The site to be covered on the DUF5318 domain-containing protein from an Acidimicrobiia bacterium poses a mixed chemical problem. Its helices, strands and loops present aliphatic and aromatic side chains among charged ones, so a partner must bury nonpolar surface without leaving polar groups stranded. The partner here is a 94-residue minibinder. All structures and shifts in binding come from a computer's assessment of modelled interfaces, and none is measured.

Target sequence: MADSMAAAVGVQPEPASTVDYRLVRAHVLQRLLSGTRMADDLCDAHPELVRAGREVGTPAGEPCPVCQGEELALVSYVFGPRLPAHGRCISYAAEIAKLAQRKGRFTCYEVEVCPDCRWNHLLRSYVLQPR

Starting binder: GEEPEIKEMSLEEFKEKLKKKVKNPEEVDEILEEILKNFTAPDKIEFYIEGDGFKLKSGDTIFKIEVPSESDEEKERKFHSKALREVIKRKNGR

A model of the two together, with the target as the first chain:
């Protein structure tokens, strides 16, 4: 089951709008584990994303795949009209439901981040649709 | 231009084609199992490829599975950082 904030607050993806990135994530991690990619190239989370992970992130339920230390944080960003250029970082699940009701097209990106080593990766994206 | 080809297939054929896109095929089985749990009518899921996109359809819901690029380092880095770069693209696009 998808355990996104959107599902918890009754927001649905728009039809034909969901993209899953976990096979891409697995490929990147396989390259790291085989030694064909270096952690310095992959642990490049933007400082704002790291801070969001610490302050408003939710637990991913698994440790960082690179450093094996801290649990990964899940952070959602919504993009759309009248939102900041770098997206609206979601602090509360109700924010997503409110954005889904507004006029315009809003897209949510679910991102994982390690607050310790700065590993980060997209997990899923979808366009917001009210229930 | 050419029209993208749409190829409907069985779940098993869909899995086999996805497995050709990755080095560890167990990841395909694991991730597909997770995705399929999200559908209320799993026996009515259509599996198909549209262009180079791997897709599942059930009623109005379409779910796309992004696959790794066969072109190496640059595309892998793009997908790795996509969230932040998508912001920049959307702001500067029309």
């Amino acid at each position: 089951m998808a355990d996104s904030m959107a599902a918890a607050v009754g927001v649905q993806p728009e039809p034909a709008s969901t993209v899953d990135y976990r096979l891409v994530r697995a490929h990147v991690l396989q390259r790291l584990l085989s030694g064909t990619r270096m952690a310095d190239d992959l642990c490049d989370a933007h400082p704002e994303l790291v801070r969001a992970g610490r302050e408003v992130g939710t637990p991913a339920g698994e440790p960082c795949p690179v450093c094996q230390g801290e649990e990964l944080a899940l952070v959602s960003y919504v993009f759309g009209p009248r939102l900041p250029a770098h997206g609206r970082c979601i602090s509360y699940a109700a924010e997503i439901a409110k954005l889904a009701q507004r006029k315009g097209r809003f897209t949510c990106y679910e991102v994982e981040v390690c607050p310790d080593c700065r590993w980060n990766h997209l997990l899923r994206s979808y366009v917001l649709q009210p229930r | 231009g050419e029209e993208p080809e749409i190829k409907e297939m069985s779940l098993e054929e869909f899995k086999e084609k996805l497995k050709k896109k990755v080095k560890n095929p167990e990841e395909v089985d694991e991730i597909l199992e997770e995705i399929l749990k999200n559908f209320t009518a799993p026996d009515k899921i259509e599996f198909y490829i549209e262009g180079d996109g791997f897709k599942l359809k059930s009623g109005d819901t379409i779910f796309k599975i992004e696959v790794p690029s066969e072109s190496d380092e640059e595309k892998e880095r793009k997908f790795h950082s996509k969230a932040l770069r998508e912001v920049i693209k959307r702001k500067n696009g029309r």

At the outset, the binder's fourth strand and the loop after it form backbone hydrogen bonds with the target's Thr18 and Asp20, while its first two helices gather around the target's Leu23. Each candidate makes one change to the template, the best design so far, and is compared with it.

The first candidate has aspartate in place of Asn38, and predicted binding is unchanged. This second-helix asparagine only grazes the target's Ala2, and aspartate finds no lasting partner, so the new charge probably lies too far out to matter.

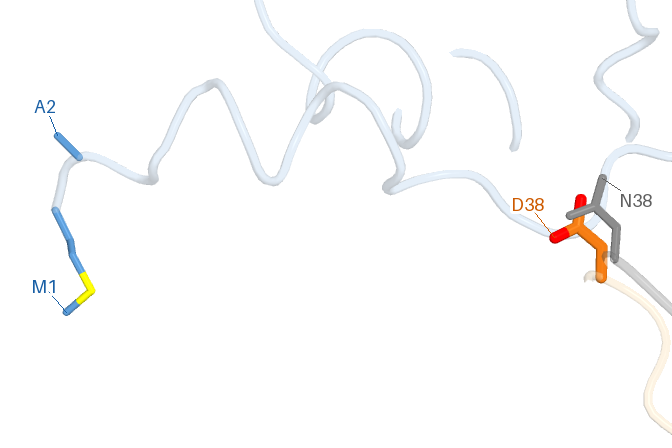
Aspartate in place of Asn38 near the target's Met1 and Ala2, with the old side chain gray, the new one orange and target residues blue. Throughout, dashed lines are the polar contacts of just the one model drawn; the text goes by what most predictions agree on, which may be fewer bonds.

Methionine in place of Val67 gives a comparable predicted binder. In the loop after the fourth strand, valine brushes the target's Leu23 and Val24. The longer methionine rests against that leucine, but the added nonpolar contact brings no evident advantage.

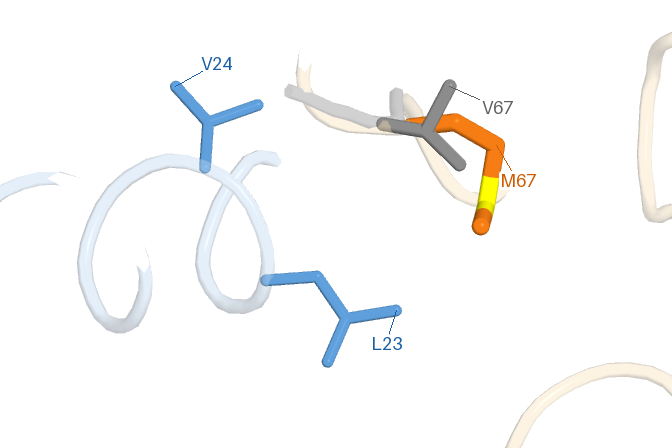
Methionine in place of Val67, with the target's Leu23 and Val24.

With arginine in place of Lys82, expected binding again holds level. Neither side chain at this fourth-helix position engages the target consistently, and the positive charge is conserved.

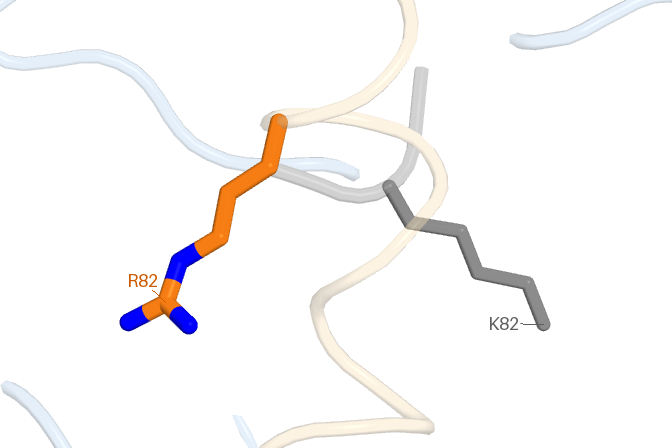
Arginine in place of Lys82, old and new binders superimposed, with no target residue near enough to draw.

Glutamate in place of Asp60 is neither a better nor a poorer predicted binder. The loop aspartate skims the target's Ala16, whereas glutamate, one methylene longer, meets Pro15. Neither target residue offers the carboxylate an opposite charge.

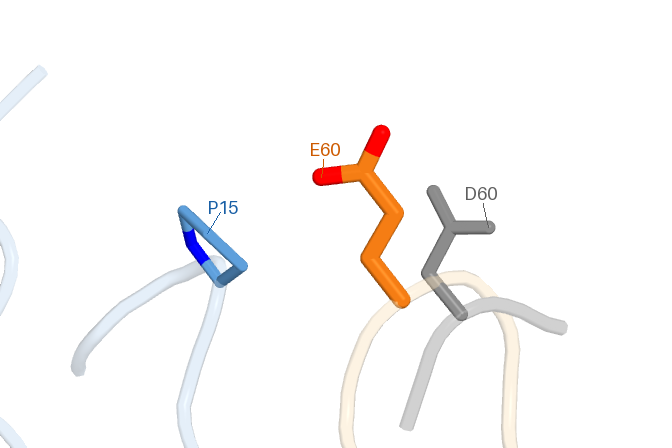
Glutamate in place of Asp60, with the target's Pro15.

Leucine in place of Lys91 leaves the predicted strength about where it was. The fourth-helix lysine has no regular partner, while leucine reaches the target's Tyr77 as the binder repositions. That contact is not enough, and the starting design remains the template.

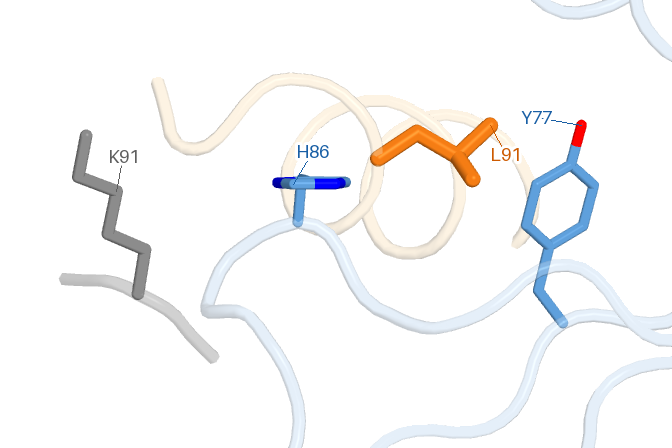
Leucine in place of Lys91, binders superimposed, with the target's Tyr77 and His86.

Phenylalanine in place of Asn92 yields a better predicted binder. Asparagine, late in the fourth helix, makes no persistent contact, but the phenyl ring lies against the target's His46, Glu48 and Tyr77. The binder shifts, bringing its Ala83 to the target's Tyr21 and its Leu84 to the target's Asn120. A broad ring plausibly suits this partly aromatic patch and anchors the helix. This candidate becomes the template.

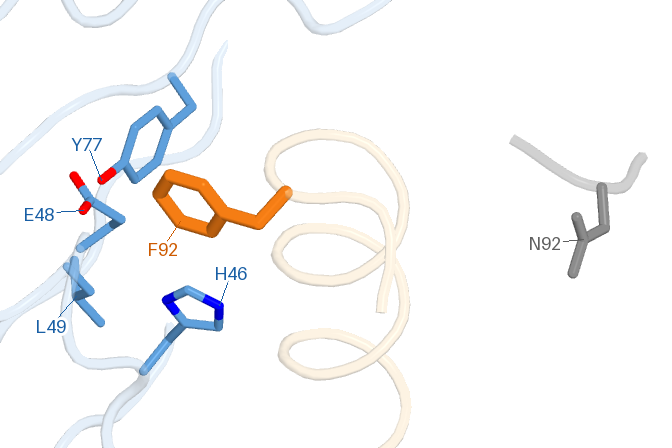
Phenylalanine in place of Asn92, binders superimposed, with the target's His46, Glu48, Leu49 and Tyr77.

A candidate with tyrosine in place of Pro68 is expected to be a weaker binder. The loop proline touches the target's Leu23 and His27, and tyrosine keeps only the histidine. Proline's compact ring may fit better, and its restraint on the backbone may steady the loop.

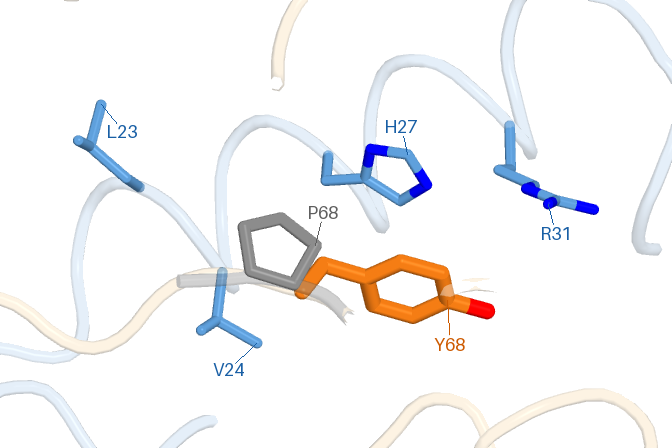
Tyrosine in place of Pro68, with the target's Leu23, Val24, His27 and Arg31.

Phenylalanine in place of the binder's Val28 is expected to give a stronger binder. Both residues contact the target's Leu23 from the second helix, but the surroundings differ. The binder's Leu18 now joins in against that leucine, and its Val22 backbone and Lys23 engage the target's His27, although some contacts with the target's Thr18, Asp20 and Ala26 lapse. The larger ring probably fills out the hydrophobic cluster. The template now carries Phe28 and Phe92.

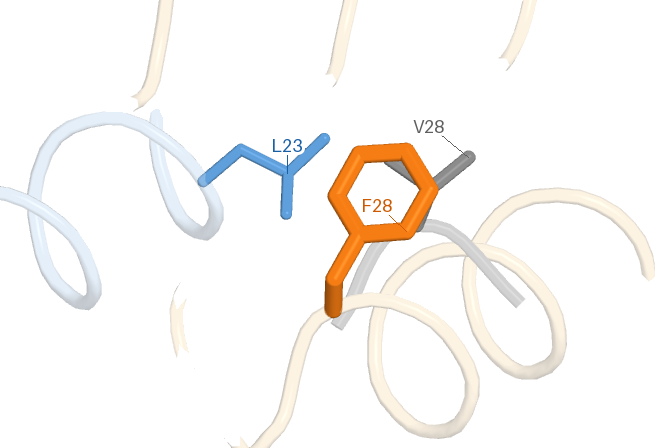
Phenylalanine in place of Val28, with the target's Leu23.

Glutamine in place of Leu18 makes a far poorer predicted binder. The first-helix leucine leans on the target's Leu23, while glutamine holds no contact, and the binder's Val22 loses its grip on the target's Leu23 and His27. A polar amide appears unable to sustain this nonpolar cluster.

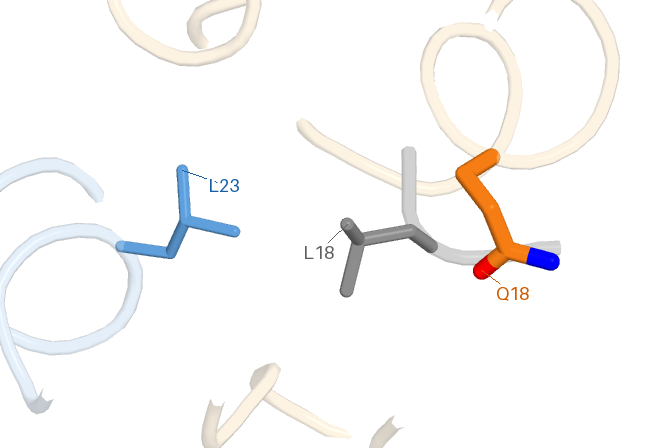
Glutamine in place of Leu18, with the target's Leu23.

Proline in place of Ala83 produces an equivalent predicted binder. As the binder moves, this fourth-helix position exchanges the target's Tyr21 for Leu122. Hydrogen bonds to the target's Arg37 and Asp44 disappear and one to Pro15 forms, so gains and losses may cancel. The template stays as it is.

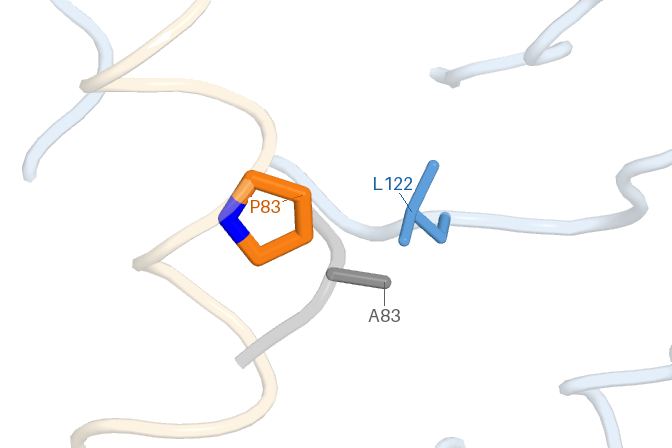
Proline in place of Ala83, binders superimposed, with the target's Leu122.

Histidine in place of Val87 results in a poorer predicted binder. Valine sits against the target's Tyr109 from the fourth helix, whereas histidine turns to the target's Phe79 and His86. The distant salt bridge from the binder's Glu34 to the target's Arg22 also breaks. The larger, polar ring may seat the helix less well.

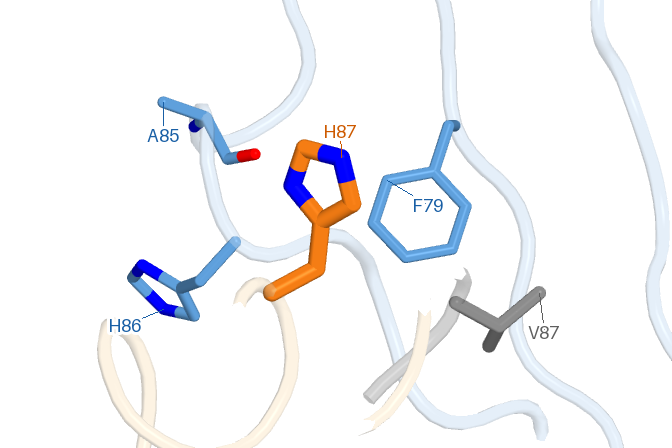
Histidine in place of Val87, binders superimposed, with the target's Phe79, Ala85 and His86.

With aspartate in place of Glu76, the design is expected to be a much weaker binder. Both loop residues make a backbone hydrogen bond to the target's Arg37, but only glutamate also lies against it. Since the charge is the same, reach may be what counts. Contacts with the target's Ala26, His27 and Gln30 vanish too, which the local difference does not readily explain.

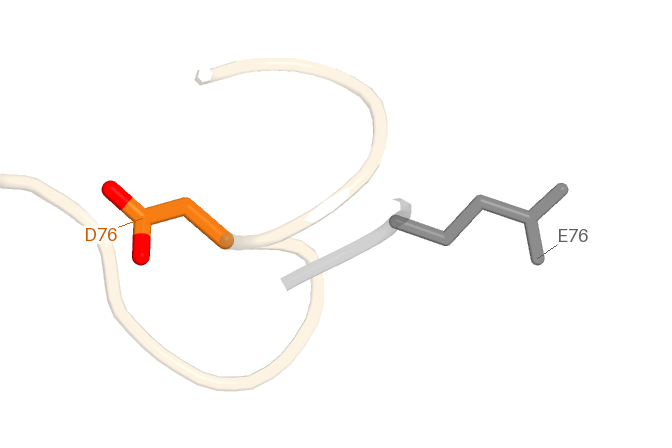
Aspartate in place of Glu76, binders superimposed, with no target residue near enough to draw.

Methionine in place of Val22 gives a markedly poorer predicted binder. It preserves the first helix's contact with the target's Leu23 at this position, but not the backbone hydrogen bond to His27. The binder's Leu18, Pro25 and Glu26 lose contacts as well, suggesting that a longer side chain displaces the helix and its following loop.

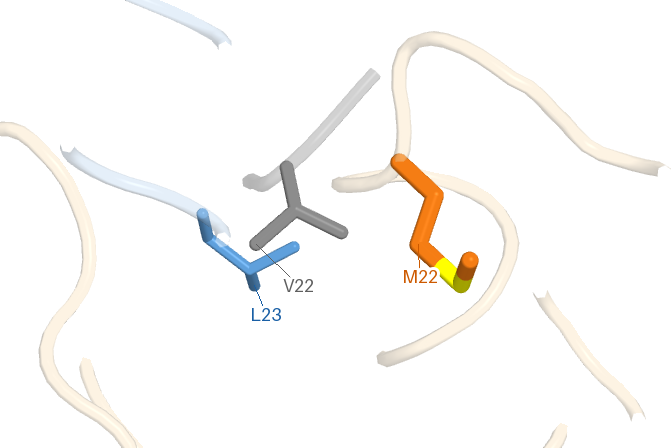
Methionine in place of Val22, binders superimposed, with the target's Leu23.

A candidate carrying tryptophan in place of Pro68 is expected to be a far weaker binder. In this template, proline meets the target's Val24 and His27. The indole meets the target's His27 and Val28, while the binder's hydrogen bonds to His27 and Gln30 are lost. As with tyrosine, a bulky aromatic seems a poor substitute for the small, rigid ring.

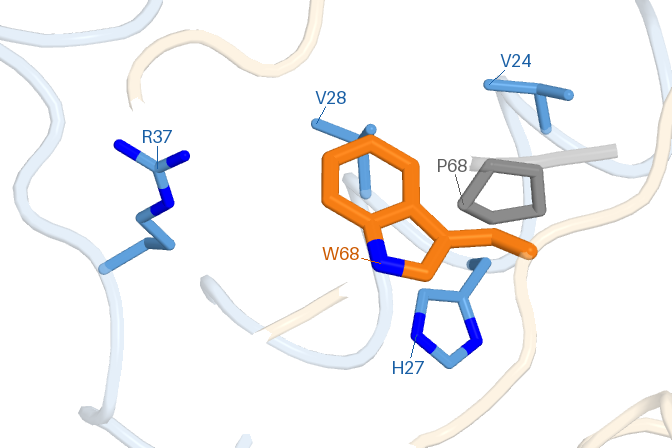
Tryptophan in place of Pro68, with the target's Val24, His27, Val28 and Arg37.

Phenylalanine in place of Lys64 makes a much poorer predicted binder. This fourth-strand lysine pairs its backbone with the target's Thr18 and Asp20. Phenylalanine keeps only the Asp20 bond and lays its ring on the target's Tyr21 and Val24. The binder shifts, and its Leu18 and Val22 leave the target's Leu23, so the new contacts apparently come at the cluster's expense.

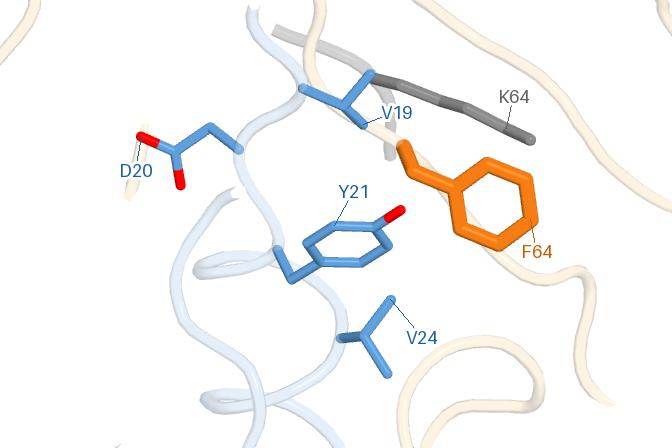
Phenylalanine in place of Lys64, binders superimposed, with the target's Val19, Asp20, Tyr21 and Val24.

Serine in place of Val67 is expected to be a considerably weaker binder. Both residues merely graze the target's Val24, so direct contact does not explain the result, though links to the target's Ala26, His27 and Gln30 are lost. Because methionine is tolerated in the starting design, a nonpolar side chain here may support the binder's own structure.

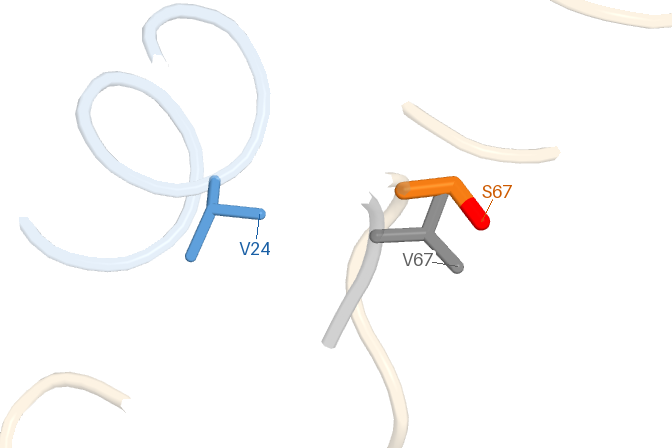
Serine in place of Val67, with the target's Val24.

Isoleucine in place of Phe63 makes no appreciable difference to predicted binding. Either side chain contacts the target's Thr18 from the fourth strand, suggesting that a hydrophobic residue suffices without being aromatic. The template keeps phenylalanine.

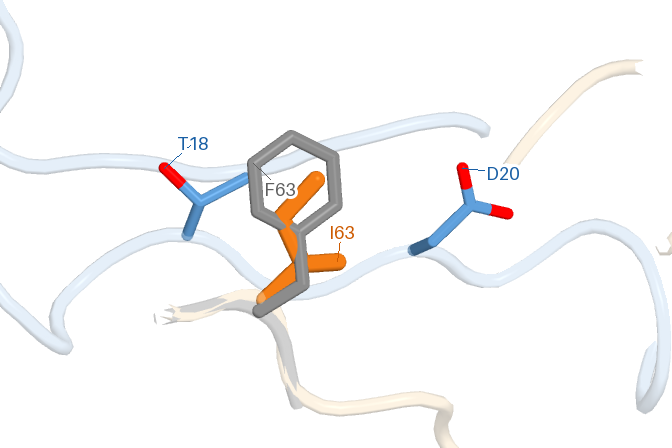
Isoleucine in place of Phe63, with the target's Thr18 and Asp20.

Leucine in place of Val22 yields a far poorer predicted binder. Like methionine, it retains the target's Leu23 and forfeits the backbone bond to His27, which the binder's Lys23 also leaves. Both replacements are hydrophobic, so valine's short, branched shape is probably what matters.

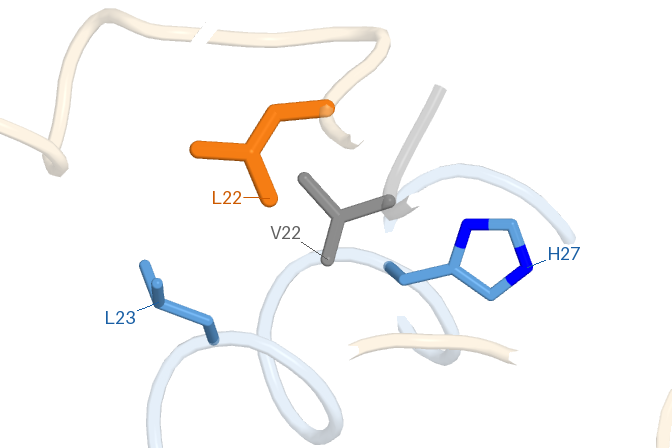
Leucine in place of Val22, with the target's Leu23 and His27.

With leucine in place of Lys23, the design is expected to be a weaker binder. The loop lysine rests on the target's His27 and donates or accepts a backbone hydrogen bond at Gln30. Leucine touches the target's His27, Gln30 and Arg31, but that bond goes, along with those from the binder's Val22 and Glu26. Nonpolar contact seems a poor trade on this polar surface.

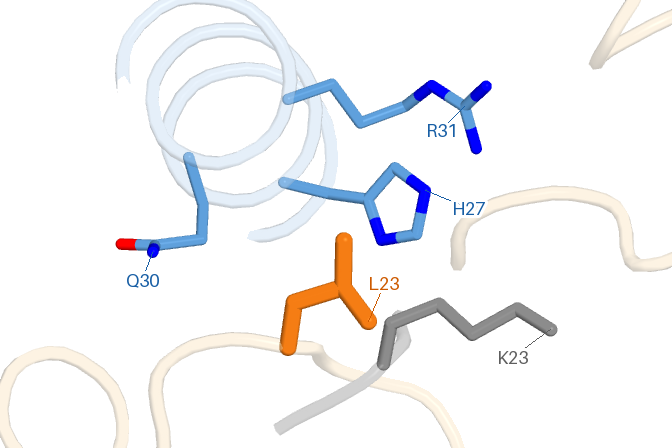
Leucine in place of Lys23, with the target's His27, Gln30 and Arg31.

The best design overall carries just two changes, Phe28 and Phe92. It is a better predicted binder than the start, and its interface is modelled with confidence.

Final binder: GEEPEIKEMSLEEFKEKLKKKVKNPEEFDEILEEILKNFTAPDKIEFYIEGDGFKLKSGDTIFKIEVPSESDEEKERKFHSKALREVIKRKFGR

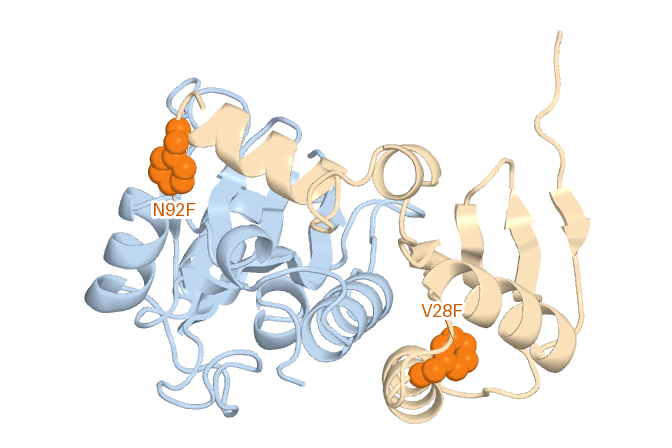
The final complex, with the target pale blue, the binder pale orange and side chains differing from the start as orange spheres.

The predictions favor a binder that holds this target at two nonpolar anchors. One surrounds the target's Leu23, using the binder's Leu18, a compact Val22 and an aromatic ring at 28, alongside the untested Ile31 and Ile65. The other places phenylalanine at binder position 92 against the target's His46, Glu48, Leu49 and Tyr77, with a small hydrophobic residue at 87 beside the target's Tyr109.

Around these anchors, the predictions favor preserving backbone pairing from the binder's Lys64 and Glu66 to the target's Thr18 and Asp20, and the hydrogen bonds to the target's His27 and Gln30. In the binder, that means keeping lysine at 23, proline at 68, glutamate's length at 76 and nonpolar side chains at 63 and 67. They disfavor polar replacements at 18, 67 and 87, longer side chains at 22, and aromatic bulk at 64 and 68, even where the new residue finds contacts of its own.